Mutating a minibinder against UbiK

The starting design is an 80-residue minibinder with three helices, and the modelling cannot settle how it sits on its target, an accessory factor UbiK family protein from Gammaproteobacteria.

Target sequence: MDNDKFKKWSENFSAILPKSALEVKDDIQKNLRVLVKEAIQKMDLVEKSEVEALKAEINRLKSTLDEIRSKVEK

Starting design: SEEDRIARAVRKSVSAAKSASKAGDHELAVENLEAIISLSRKMIKVTGDKETKRNSRITIILAKTVIAPHEKEIEREKNN

Here is the predicted structure of the unmutated complex.
């Protein structure tokens, strides 16, 4: 995700904040940027873990098929 | 496409939430932020695109973060 997309999301949701939160708007925007960066890092780790889980499942199925083929060929 | 419909609905709800907040209508702002969350969850289910899933999860986090201040204002209005 590029910096322009981060800026756009932060601006959109900062514009939705109520007037009572405007006194701390800059602090809220900084916190939103940190939360978004952490969420992206967490999502990247989850997606990497999901990819590795899929690879492991494919290898397990491949081994099962090899076992079945070996029994039939005997 | 279902993804295009969801994306348009999210943009409409963002615009409606901005207008509601500017007008001080905290209940309408929360309603539209909750719609954003619901629509973003649907997008995660229907899309096969990793970037779209990532963006939808970010949208949910941002919407939840912005809901809390509006709910606090709603509670203040009830207690006044």
């Amino acid at each position: 995700m590029d910096n322009d997309k981060f800026k756009k999301w932060s601006e959109n949701f900062s514009a939705i904040l109520p007037k009572s939160a405007l006194e701390v708007k800059d602090d809220i925007q900084k916190n939103l940027r940190v939360l978004v960066k952490e969420a992206i890092q967490k999502m990247d780790l989850v997606e990497k873990s999901e990819v590795e889980a899929l690879k492991a499942e494919i290898n397990r199925l491949k081994s099962t098929l090899d076992e079945i083929r070996s029994k039939v060929e005997k | 496409s279902e993804e295009d419909r969801i994306a348009r609905a999210v943009r409409k709800s963002v615009s409606a939430a901005k207008s509601a907040s500017k007008a001080g209508d905290h209940e309408l702002a929360v309603e539209n932020l909750e719609a954003i969350i619901s629509l973003s969850r649907k997008m995660i289910k229907v899309t096969g695109d990793k970037e779209t899933k990532r963006n939808s999860r970010i949208t949910i986090i941002l919407a939840k973060t912005v809901i809390a201040p509006h709910e606090k204002e709603i509670e203040r209005e009830k207690n006044n």

Every structure and every change in binding described here comes from computation, with nothing measured. Each mutant is made from the template, the best design so far, and compared with it.

Rank K53Y+I61L+R76Y against the template: which is predicted to bind more strongly?

Result: Neither; they look equivalent. All three mutations lie in the binder's third helix. Tyr53 and Tyr76 find no lasting partner, and Leu61 only grazes the target's Ile58, so the added aromatic surface seems to go unused.

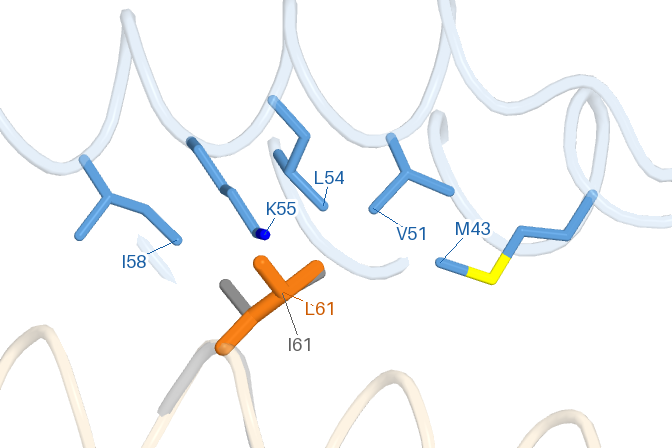
I61L near target Met43, Leu54 and Ile58, with the old binder overlaid on the new pose, the old side chain gray, the new one orange and target residues blue. In every panel, a dashed line is a polar contact in that particular model; only those that persist from model to model count as bonds in the text.

Does the S21L mutant lose predicted affinity for the target?

Result: Yes, it is predicted to lose affinity. Leucine replaces a small hydroxyl-bearing side chain in the binder's first helix, giving up a potential hydrogen bond. Neither design docks reliably, so contacts cannot explain the loss.

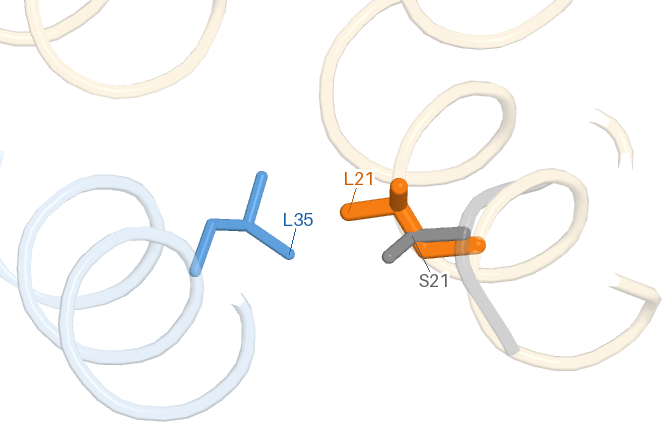
S21L near target Leu35, with the old binder overlaid on the new pose.

Does N55Y reduce the binder's predicted affinity?

Result: No, the prediction stays about level. Where the third helix's Asn55 has no defined partner, tyrosine lies against the target's Lys5, Phe6 and Trp9. Aromatic neighbours can suit a ring, but these contacts bring no clear gain, and the mutation is dropped.

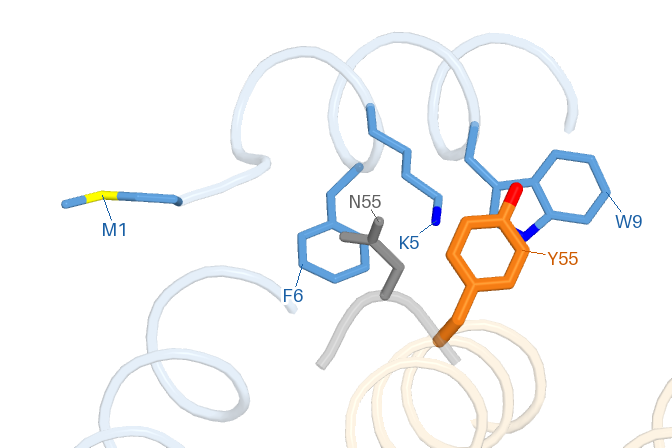
N55Y with target Met1, Lys5, Phe6 and Trp9.

Does A63V help or hurt?

Result: It hurts predicted binding. The binding mode remains unresolved. Valine branches close to the backbone and suits helices less well than alanine, which may unsettle the third helix.

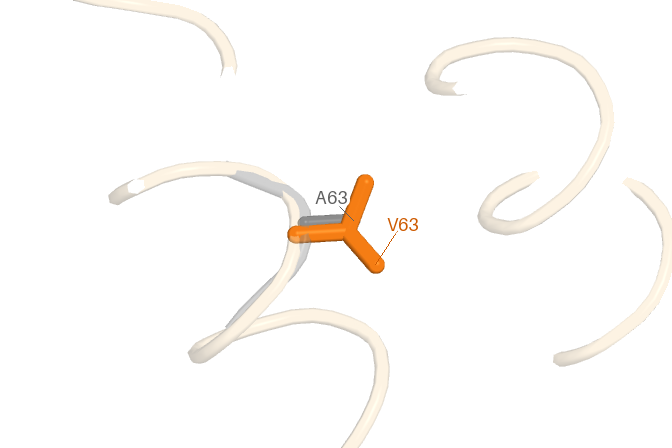
A63V, with the old binder overlaid on the new pose and no target residue near enough to draw.

Which is expected to bind more strongly, S21Y+L62N+E73W or the template?

Result: The template, by prediction. The mutant puts large rings in the first and third helices and swaps a hydrophobic leucine for polar asparagine. It has no dependable placement, and no single mutation can be blamed, although both mutants that enlarge Ser21 fare worse.

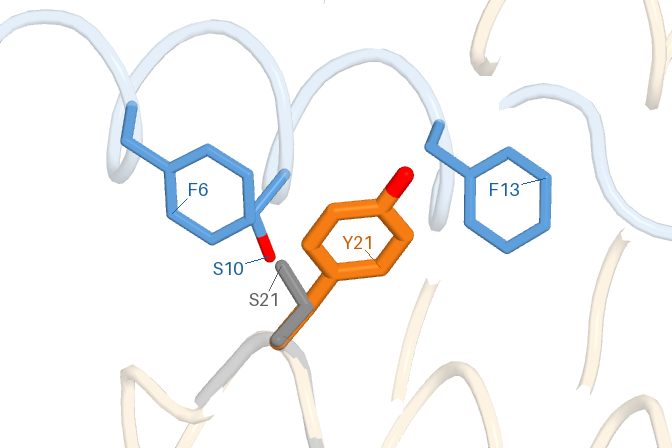
S21Y near target Phe6, Ser10 and Phe13, with the old binder overlaid on the new pose.

Is predicted affinity lost with R54Q?

Result: No, it looks preserved. Glutamine removes a positive charge from the third helix while remaining polar. With docking uncertain before and after, there are no contacts to interpret.

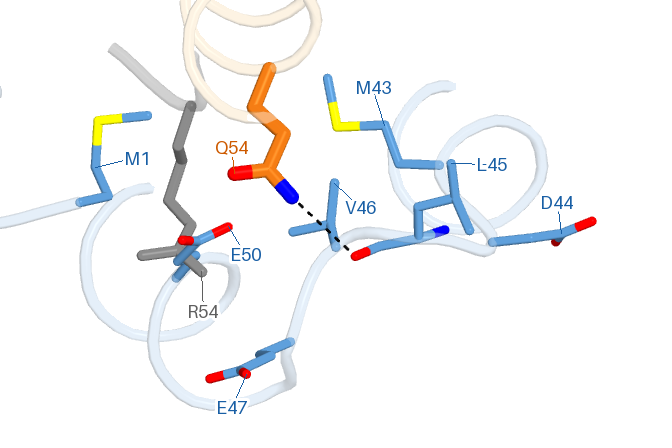
R54Q with nearby target residues including Met1, Met43, Asp44 and Glu47.

Does I58V lower the expected affinity?

Result: No, it leaves the prediction much as it is. Valine keeps isoleucine's branched, hydrophobic character with one carbon fewer. This small trim to the third helix does not establish a binding mode.

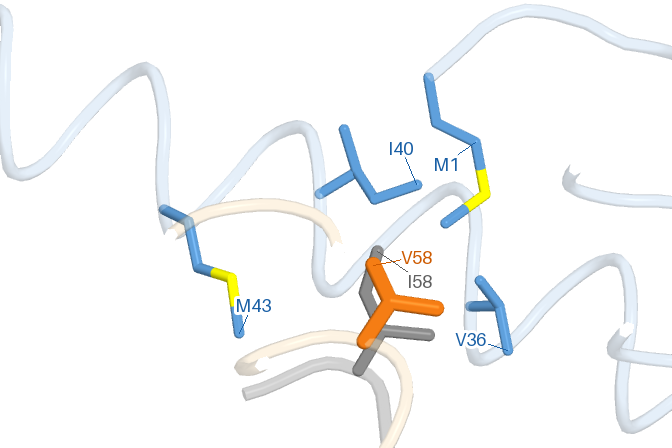
I58V with target Met1, Val36, Ile40 and Met43.

Is L33E a help or a hindrance?

Result: A hindrance, in the prediction. A hydrophobic residue in the binder's second helix becomes charged. Burying glutamate is costly, whether within a fold or at an interface, but without a trustworthy complex that explanation is a guess.

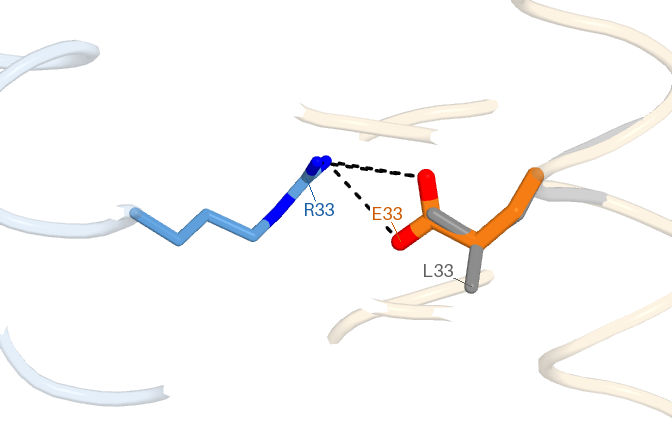
L33E near target Arg33, with the old binder overlaid on the new pose.

Rank A17Q against the template: which should bind more strongly?

Result: The template is predicted to be stronger. Glutamine is longer and more polar than this first-helix alanine and may not fit its space. Neither design gives reliable contacts to check that idea.

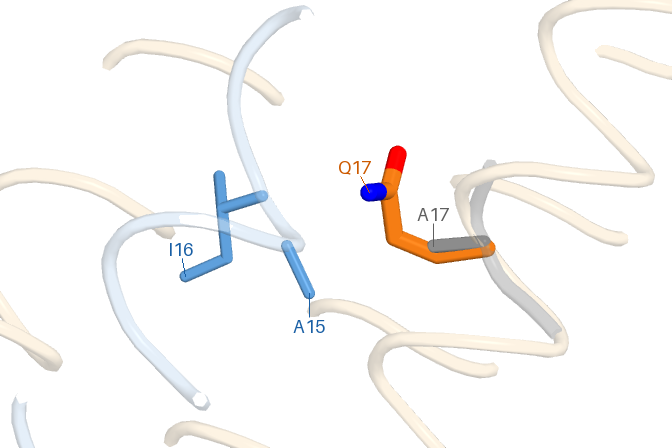
A17Q near target Ala15 and Ile16, with the old binder overlaid on the new pose.

Does the R54E+T59S+H70N mutant lose predicted affinity?

Result: No, it appears to hold steady. The template's contacts are undefined. In the mutant's third helix, Glu54 has no consistent partner, Ser59 brushes the target's Trp9 and Phe13, and Asn70 hydrogen-bonds to the backbone of target Ile16. These light contacts apparently add little, and the starting design remains the template.

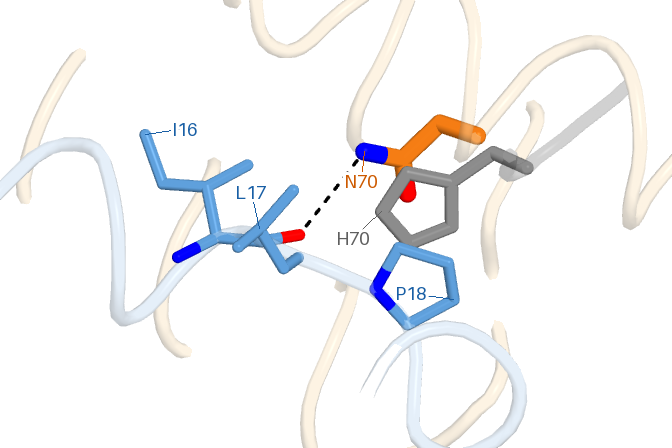
H70N with target Ile16, Leu17 and Pro18.

Does N55M reduce predicted affinity?

Result: No, it raises the predicted affinity. In place of an asparagine with no settled contacts, Met55 rests against the target's Met1 and Trp9. Tyrosine also reaches Trp9 without a gain, so the advantage may lie in how a flexible, unbranched hydrophobic chain moulds to this patch. This mutant becomes the template.

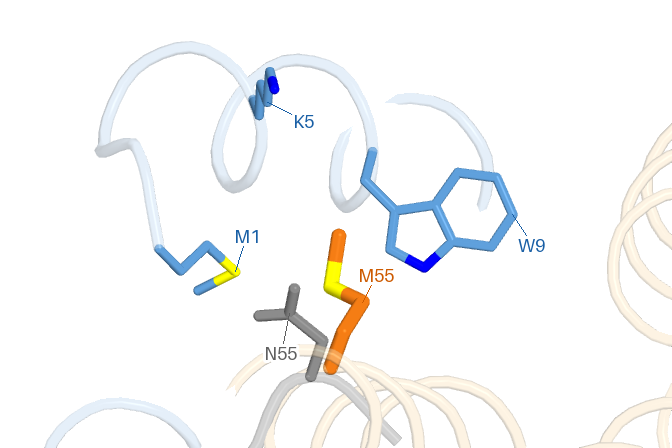
N55M with target Met1, Lys5 and Trp9.

On this template, does R54Q help or hurt?

Result: Neither, as modelled. The binder's Arg54 forms salt bridges with the target's Asp44 and Glu47, while Gln54 lies against target Met1 and Met43 instead. Exposed salt bridges often contribute little because water competes for the charges, and the new packing may cover the loss. The template is unchanged.

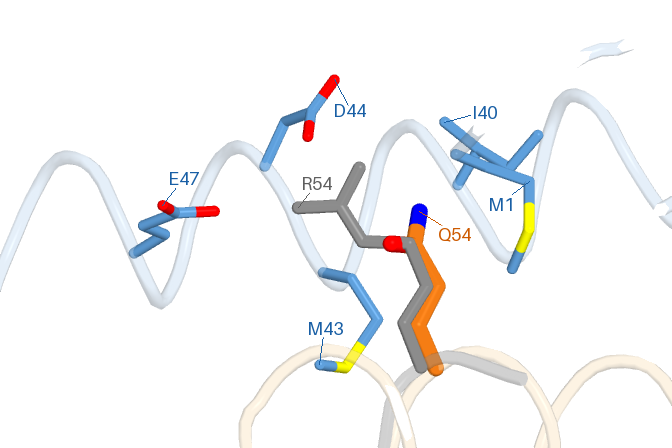
R54Q with target Met1, Ile40, Met43, Asp44 and Glu47.

Rank R54Q+R57I+I58A against the template: which is the stronger predicted binder?

Result: The mutant appears stronger. Gln54 again gives up the salt bridges, now hydrogen-bonding to the backbone of target Met1 and contacting Met1, Ile40 and Met43. Ile57 keeps arginine's contact with target Met43, using a wholly nonpolar side chain. Ile58 touches target Met1, Phe6, Val36 and Ile40, whereas Ala58 keeps only Phe6. The binder's Met55 also gains target Lys5.

Less bulk may let the third helix seat better. Since R54Q alone is neutral, the gain probably needs at least one of the other mutations, but their shares cannot be separated. All three enter the template.

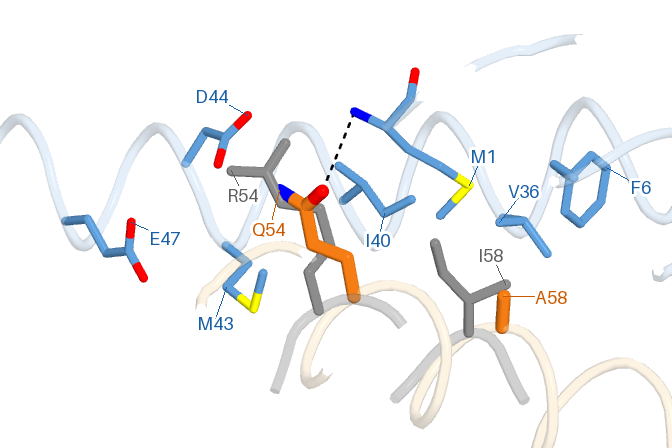
R54Q and I58A with target Met1, Phe6, Val36, Ile40, Met43, Asp44 and Glu47.

Does the V14M mutant lose predicted affinity?

Result: No, it stays about the same in the model. Val14, in the first helix, contacts the target's Trp9 and Asn12, and methionine reaches Phe13 as well. Meanwhile the binder's Lys18 gains target Ile16, but its Ile36 loses Phe13. Packing seems merely redistributed, and valine stays.

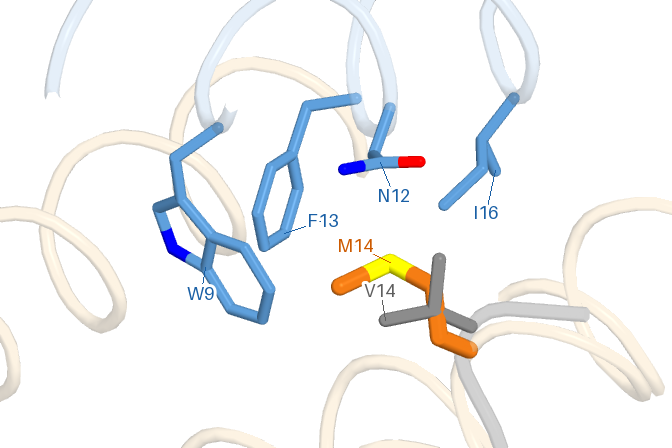
V14M with target Trp9, Asn12, Phe13 and Ile16.

Does T65G reduce the expected affinity?

Result: No, predicted affinity rises greatly. Thr65, in the third helix, presses against the target's Leu32, which glycine only skims, and the binder's Ile61 gains a contact with target Leu35. Glycine usually weakens helices, but threonine may be acting as a wedge whose removal lets neighbouring hydrophobic surfaces meet. The mutation joins the template.

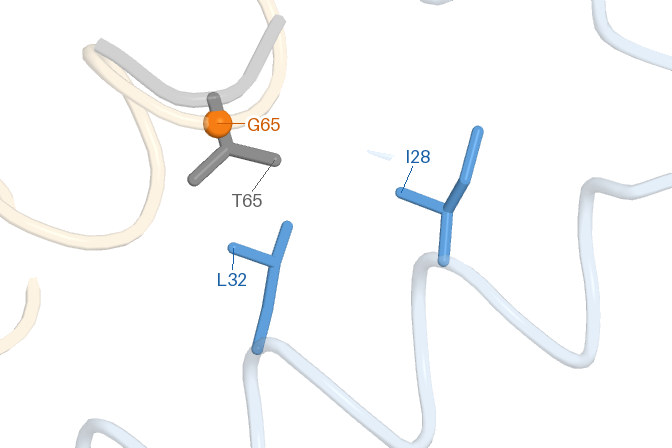
T65G with target Ile28 and Leu32.

Does L62Y help or hurt?

Result: It hurts predicted binding badly. The binder's Leu62 nestles among the target's Phe6, Ser10, Phe13 and Leu32, and with tyrosine the complex no longer has a reliable arrangement. A larger, rigid ring with a polar tip probably cannot fit this mostly hydrophobic pocket. Leucine stays.

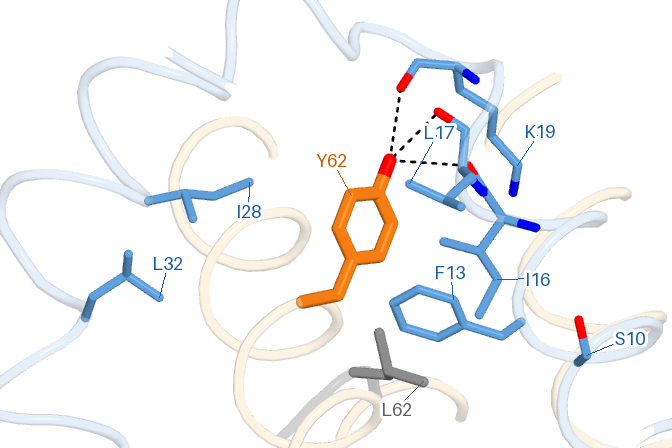
L62Y with nearby target residues including Ser10, Phe13, Leu17 and Leu32.

The best design overall carries R54Q+N55M+R57I+I58A+T65G. It is predicted to bind far better than the starting design, through a confidently modelled interface.

Final design: SEEDRIARAVRKSVSAAKSASKAGDHELAVENLEAIISLSRKMIKVTGDKETKQMSIATIILAKGVIAPHEKEIEREKNN

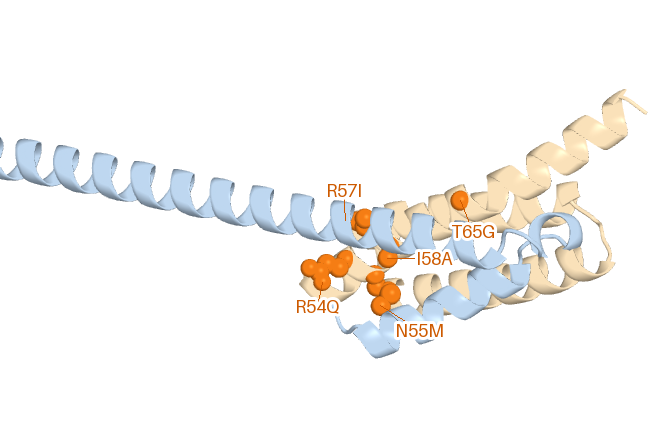
The final complex, with the target pale blue, the binder pale orange and side chains that differ from the start as orange spheres.

The predictions favor a binder whose third helix fits closely along the target's hydrophobic face. Leucine suits binder position 62, among target Phe6, Phe13 and Leu32, and flexible methionine suits position 55, beside Met1, Lys5 and Trp9. Position 65 does far better with glycine than threonine opposite target Leu32, with the binder's Ile61 reaching Leu35 and Val36. Gln54, Ile57 and Ala58 are favored as a set, covering target Met1, Phe6, Val36, Ile40 and Met43.

The rest of the modelled interface calls for modest hydrophobic side chains and well-placed polar ones. The binder's Val10, Val14, Ala17, Leu33, Ile36 and Val66 together cover target Trp9, Phe13 and Ile16. Its Ser21 and His70 hydrogen-bond to the target backbone around Ile16, which may explain why leucine is a poor substitute at 21. Binder Lys18, Thr59 and Glu73 hydrogen-bond to target Asn12, Trp9 and Ser20 respectively, and Lys50 pairs with Asp44 and Glu47, though the value of these bonds is not tested singly.

The predictions argue against tyrosine at binder position 62, bulk at 17 or 21, glutamate at 33 and valine at 63. Throughout, they favor a close fit over simply adding larger side chains.